Researcher: The target is a DUF6922 domain-containing protein from Flavobacteriaceae: MKKTVNILEKIPNYVFWDLDVTKLNIHKDSDVIISRILMFSDFSNYSDNILFLESLYTEETIKRVIIASTERISDEICSLTSKRYNTPIKSKFNKYVYL

The starting antibody Fv is: VH: EVQLQESGPSLVKPSQTLSLTCSVTGDSISSLDASWIRKFPGNKLEYMGYIYPGGLTNYHPSLKSRISITRDTSKNQHYLQLSSVTTEDTATYYCANGDFEYWGEGTLVTVSA VL: DIVLTQSPATLSVTPGDSVSLSCRASQSIDKYLHWYQQKSHESPRLLIKYASERLSGIPSRFSGSGSGTDFTLSINSVETEDFGMYFCQQDYSDHDTFGGGTKLEIK

Modeller: Every structure and outcome here is computed by structure prediction, and none is measured in an experiment.

Researcher: Take H:Y52V, with each chain numbered sequentially, H: and L: marking the heavy and light chains, and target residues unprefixed. This CDR-H2 tyrosine lies against K3, I26 and L56 and hydrogen-bonds to the K3 backbone. What does valine do?

Modeller: Predicted affinity decreases sharply, so the starting design remains the running best. The mutant cannot be placed reliably on the target. Valine has no hydroxyl for the hydrogen bond and is probably too short to bridge those residues as the ring does.

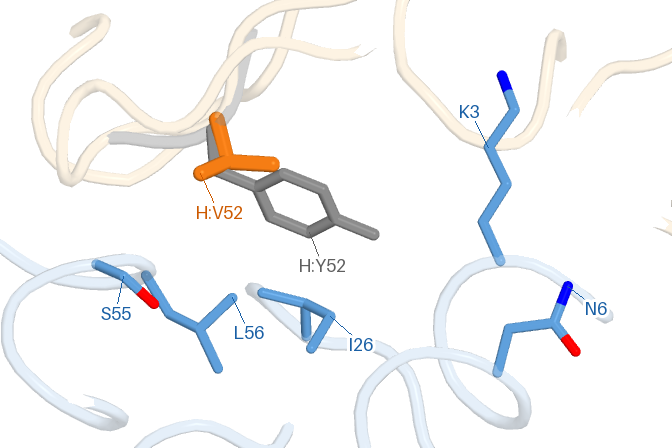
H:Y52V near K3, N6, I26 and L56, with the old side chain gray, the new one orange and target residues blue. In every panel, a dashed line is a polar contact in that particular model; a bond that most other predictions lack is treated as absent in the text.

Researcher: What about H:P53K? The proline only grazes L56, Y57 and T58.

Modeller: That is a large predicted loss, with no dependable binding geometry. Such light contacts hardly explain it, so I infer that the proline ring, which restricts the backbone, helps shape CDR-H2.

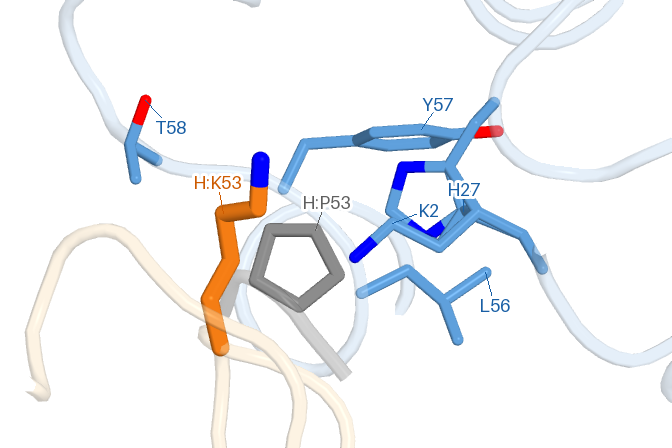
H:P53K beside target H27, L56, Y57 and T58.

Researcher: How does H:L32N/H:Y52R/H:N58L fare? H:L32 in CDR-H1 rests against T58, H:Y52 spans K3, I26 and L56, and H:N58 in CDR-H2 just reaches N6.

Modeller: Predicted affinity is far lower, and the new contacts are uncertain. Arginine removes the aromatic ring and would bring positive charge near K3, which makes it a plausible cause, but the edits cannot be separated.

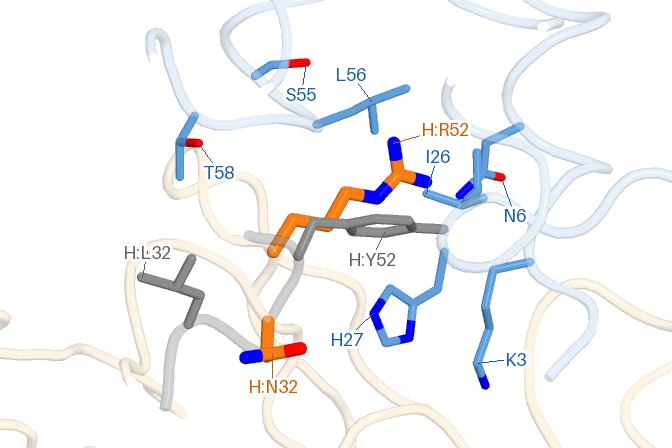
H:Y52R and H:L32N, laid onto the earlier design's pose, near K3, I26, L56 and T58.

Researcher: Consider H:G55N/H:L56Y/L:Y92L. Both heavy-chain residues form backbone hydrogen bonds with the S55 backbone, and H:L56 also leans on target S55 and L56. In CDR-L3, the backbone of L:Y92 bonds to K2.

Modeller: Predicted affinity decreases, and no trustworthy arrangement emerges. Backbone pairing needs a close approach, which larger side chains on CDR-H2 might hinder, though the light-chain edit could contribute too.

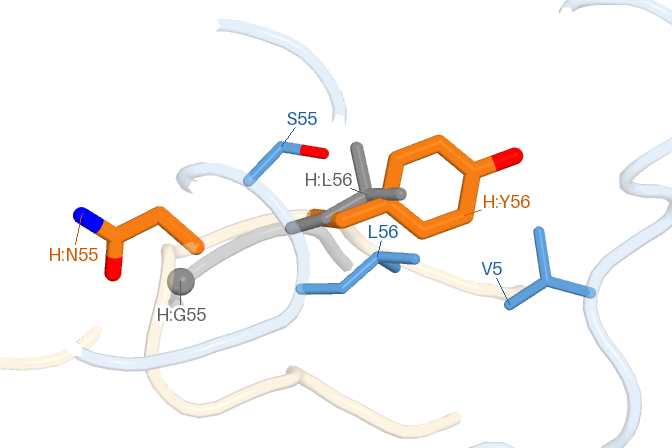
H:L56Y and H:G55N with target V5, S55 and L56.

Researcher: And H:Y50N? This CDR-H2 tyrosine sits against K3.

Modeller: The result is a predicted loss, with the mutant's placement unresolved. An aromatic ring offers a broad surface for the hydrocarbon part of a lysine, and small, polar asparagine probably cannot supply that.

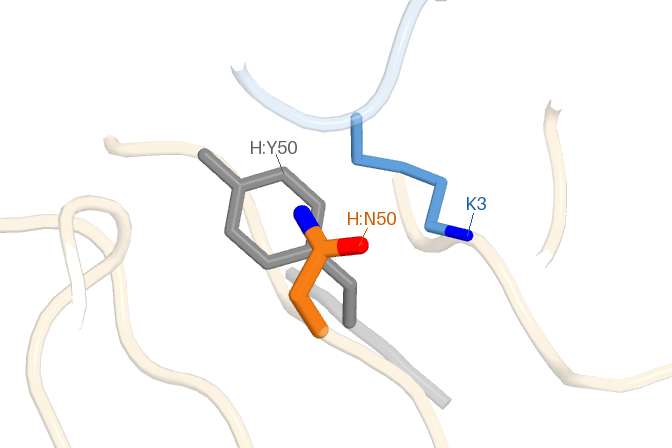
H:Y50N next to target K3.

Researcher: In CDR-L1, L:Y32 contacts K2, T22 and K23 and hydrogen-bonds to the backbones of T22 and K23. What happens with L:Y32L?

Modeller: Predicted affinity is essentially unchanged, and the edit is not kept. Leucine retains only the T22 contact. Elsewhere, H:F100 loses its contact with M1 and L:Y50 its hydrogen bond to N25, while L:D30 no longer sits close to the similarly charged D20. Either the lost contacts matter little or reduced repulsion offsets them.

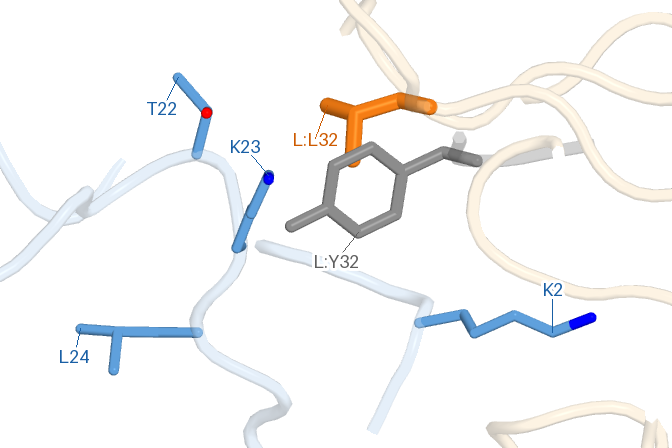
L:Y32L among target K2, T22, K23 and L24.

Researcher: What does H:P53Q do, in place of the proline that skims L56, Y57 and T58?

Modeller: Predicted affinity is lower, and glutamine's contacts cannot be assigned. Since a neutral residue also loses ground, lysine's charge is unlikely to be the whole explanation at this position. A loss of loop rigidity would fit both mutants.

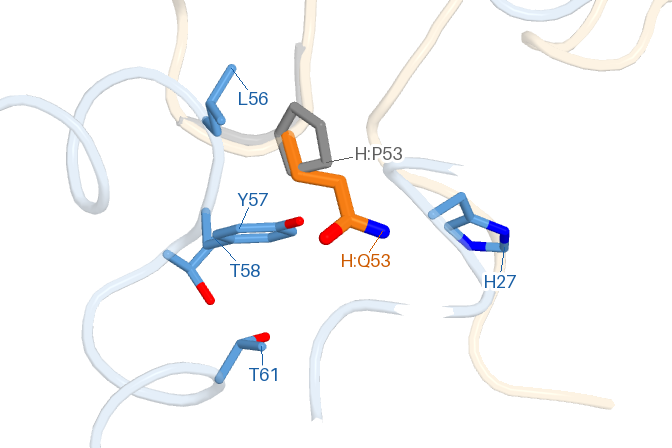
H:P53Q near target H27, L56, Y57 and T58.

Researcher: H:D99 in CDR-H3 makes only glancing contact with M1. How about H:D99L?

Modeller: It gives a predicted loss and no well-defined complex. Leucine might seem a natural partner for methionine, but the contacts do not explain this result.

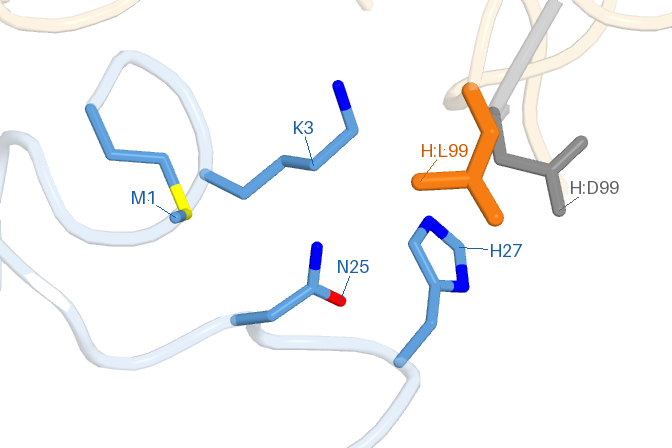
H:D99L with target M1, K3, N25 and H27.

Researcher: What about H:N58E, at the asparagine that just reaches N6?

Modeller: Predicted affinity increases, and this mutant becomes the running best. Glutamate hydrogen-bonds to N6, although L:D91 loses its close contact with M1. The longer side chain probably reaches N6 more easily, and its negative charge should suit the nearby K3.

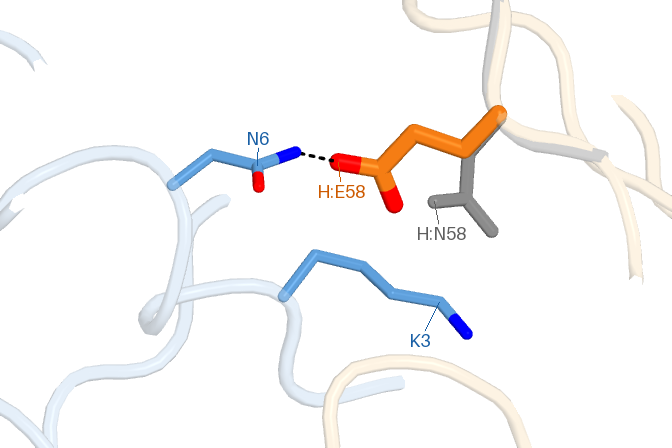
H:N58E beside target K3 and N6.

Researcher: On that background, take H:A34L/H:F100E/L:Y32N. Neither H:A34 in CDR-H1 nor H:F100 in CDR-H3 consistently touches the target in this design. L:Y32 lies against K2 and K23 and bonds to the K23 backbone.

Modeller: Predicted affinity is higher, and all three edits join the running best. H:L34 still has no consistent target contact, H:E100 brushes M1, and L:N32 lightly meets T22 and K23. These contacts do not account for the gain. Leucine might fill space within the antibody, or glutamate might suit the target's positively charged amino end, but no single edit can take the credit.

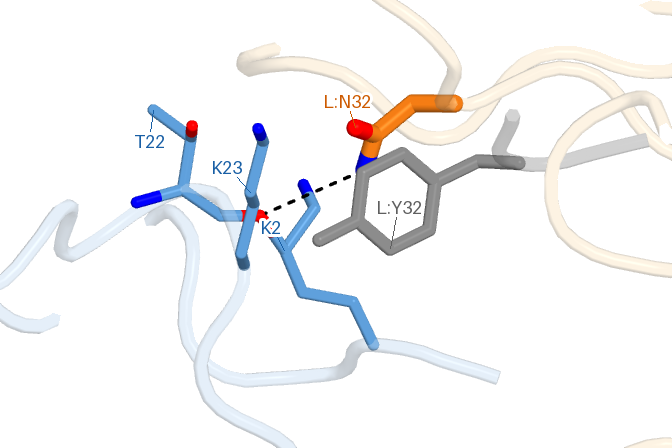
L:Y32N near target K2, T22 and K23.

Researcher: H:S35 in CDR-H1 has no lasting contact with the target. What comes of H:S35Y?

Modeller: A predicted gain, so the edit is carried into the running best. Tyrosine reaches K3 and lies against it, as H:Y50 and H:Y52 do. It likely fills space that serine leaves open, extending the aromatic surroundings of that lysine.

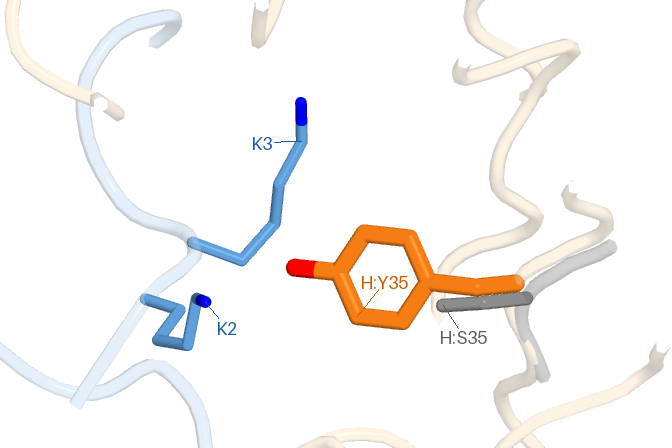
H:S35Y with target K2 and K3.

Researcher: How about H:D33E/L:I29V/L:Y92W? H:D33 in CDR-H1 now hydrogen-bonds to H27, L:I29 in CDR-L1 has no regular target partner, and L:Y92 grazes V5.

Modeller: Predicted affinity decreases greatly, and the model does not settle on a binding mode. Glutamate keeps the charge, but its extra length could misalign the bond to H27. Tryptophan's bulk or altered packing within CDR-L1 could also be responsible.

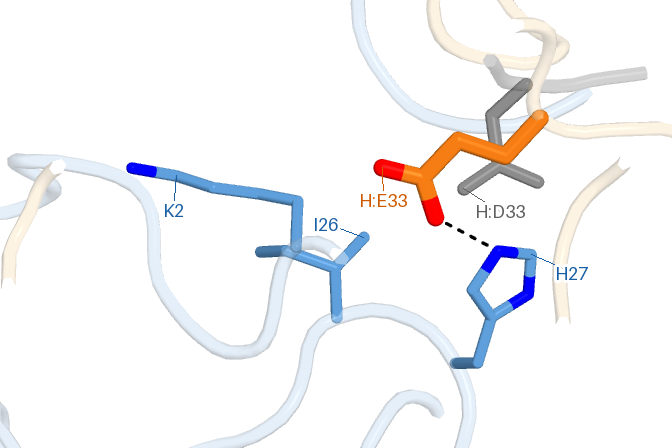
H:D33E near target K2, I26 and H27.

Researcher: And L:D91S? This CDR-L3 aspartate has only faint contact with M1 and K2 in the running best.

Modeller: Predicted affinity stays about level, and the running best keeps its aspartate. Serine lightly touches M1 and T4. One marginal set of contacts replaces another, suggesting that this charge contributes little here.

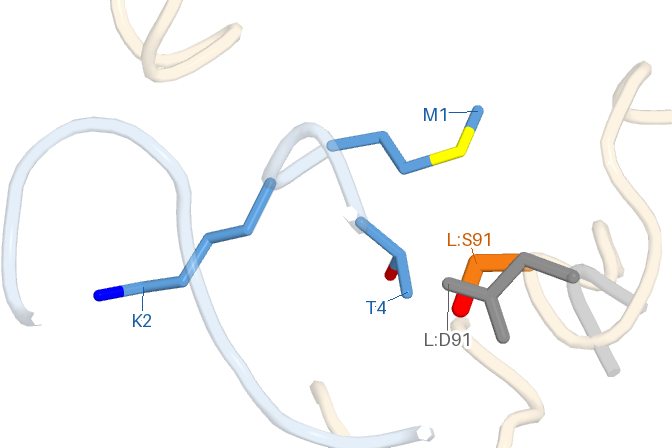
L:D91S beside target M1, K2 and T4.

Researcher: H:P53 now rests against target L56. What does H:P53G do?

Modeller: Predicted affinity is much lower. Glycine makes a backbone-to-backbone hydrogen bond with L56, but it has no side chain to press against that leucine and allows the loop much more freedom. The new bond apparently cannot make up for the ring, consistent with the lysine and glutamine mutants.

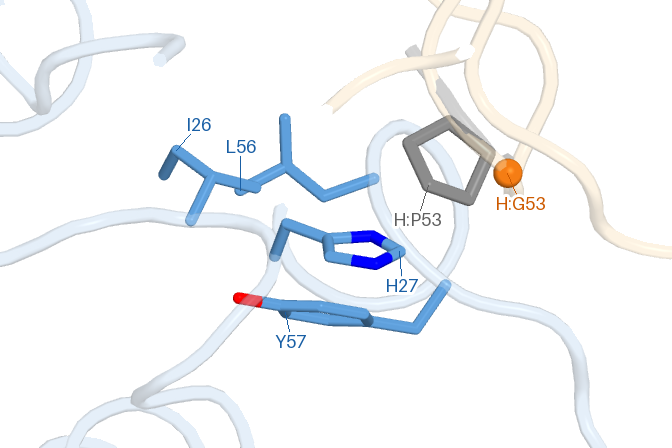
H:P53G with target I26, H27, L56 and Y57.

Researcher: Consider H:P53V/H:L56R/L:Y92N. The proline contacts target L56, H:L56 lies against S55 and pairs with its backbone, and L:Y92 skims V5.

Modeller: The predicted loss is large, and the geometry is too uncertain to show new contacts. Removing proline is a reasonable suspect, given the single edits there, but arginine could also disturb the pairing with S55, and the effect of L:Y92N is unknown.

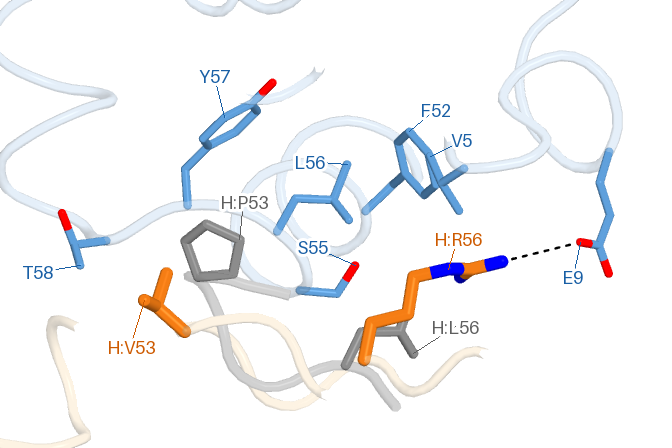
H:L56R and H:P53V near target V5, E9, S55, L56 and Y57.

Researcher: What happens with H:L32G/H:Y35S/H:L56F? H:L32 now only brushes T58, H:Y35 lies along K3, and H:L56 meets S55.

Modeller: Predicted affinity decreases steeply, with no reliable placement on the target. Returning to serine undoes the earlier predicted gain at K3, which probably explains part of this. A more flexible CDR-H1 or a bulkier residue beside S55 may add to it.

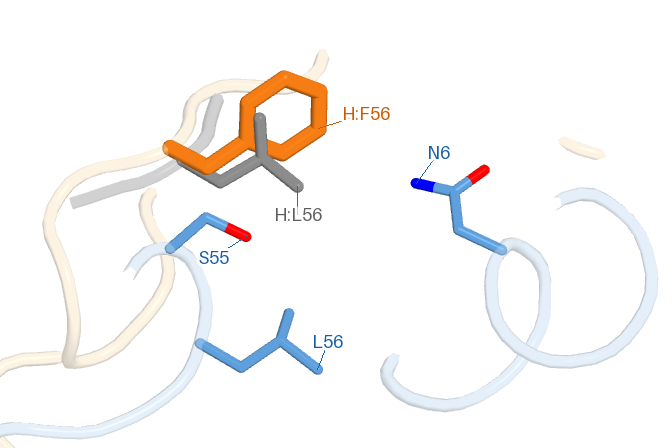
H:L56F beside target N6, S55 and L56.

Researcher: And H:L32T/H:Y52Q/L:Q89E? H:L32 grazes T58, H:Y52 contacts K3, I26 and L56, and L:Q89 in CDR-L3 has no persistent target contact.

Modeller: This is a large predicted loss, and the new contacts remain undefined. Glutamine, like valine and arginine, lacks the ring at H:52. That fits a need for an aromatic residue, although only the valine mutant tests the position alone.

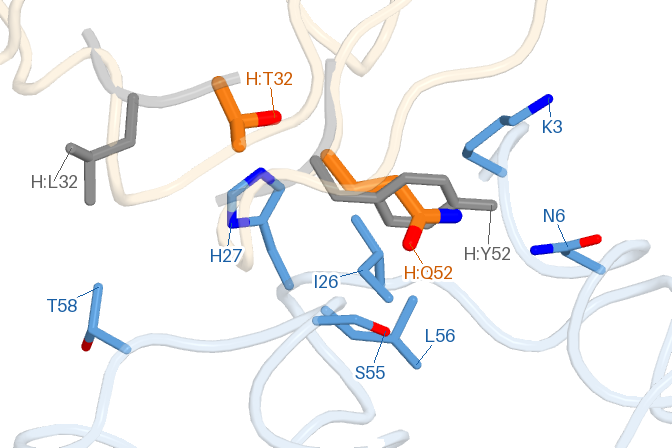
H:Y52Q and H:L32T, laid onto the earlier design's pose, near K3, I26, L56 and T58.

Researcher: Which design comes out best overall?

Modeller: The one carrying H:A34L/H:S35Y/H:N58E/H:F100E/L:Y32N. Its predicted affinity is far higher than the starting design's, and its interface is modelled with moderate confidence.

Its sequence is: VH: EVQLQESGPSLVKPSQTLSLTCSVTGDSISSLDLYWIRKFPGNKLEYMGYIYPGGLTEYHPSLKSRISITRDTSKNQHYLQLSSVTTEDTATYYCANGDEEYWGEGTLVTVSA VL: DIVLTQSPATLSVTPGDSVSLSCRASQSIDKNLHWYQQKSHESPRLLIKYASERLSGIPSRFSGSGSGTDFTLSINSVETEDFGMYFCQQDYSDHDTFGGGTKLEIK

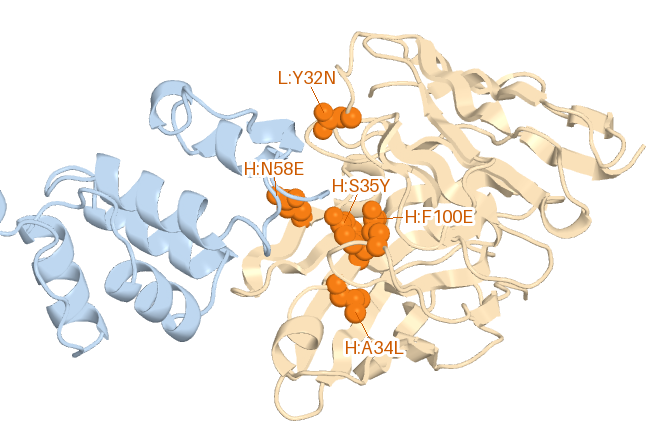
The whole final complex, with the target pale blue, the binder pale orange and side chains that differ from the start as orange spheres.

Researcher: What does this target want from a binder?

Modeller: The predictions favor a heavy-chain interface built around K3 and the S55–L56 stretch. K3 is best served by tyrosines at H:35, H:50 and H:52, the last also covering I26 and L56. Glutamate at H:58 complements them, forming a salt bridge with K3 and a hydrogen bond to N6 in the final design. Proline is preferred at H:53, where it meets target L56 and probably positions H:G54 and H:L56 for backbone pairing with target L56 and S55. Aspartate at H:33 supplies a hydrogen bond to H27, though neither it nor H:L56 is tested alone.

The predictions argue against shrinking those tyrosines, replacing the proline or putting leucine at H:99. Larger residues at H:55 and H:56 also deserve caution, on the evidence of combined edits only. The light chain looks more tolerant at L:32 and L:91, and L:Y50 provides a contact with M1. Like charges remain close between L:D30 and D20, L:K49 and K28, and L:D94 and E9. Relieving them is chemically reasonable but not tested directly, and the predictions favor keeping the aromatic and acidic setting of K3 and the shape of CDR-H2 intact through any such change.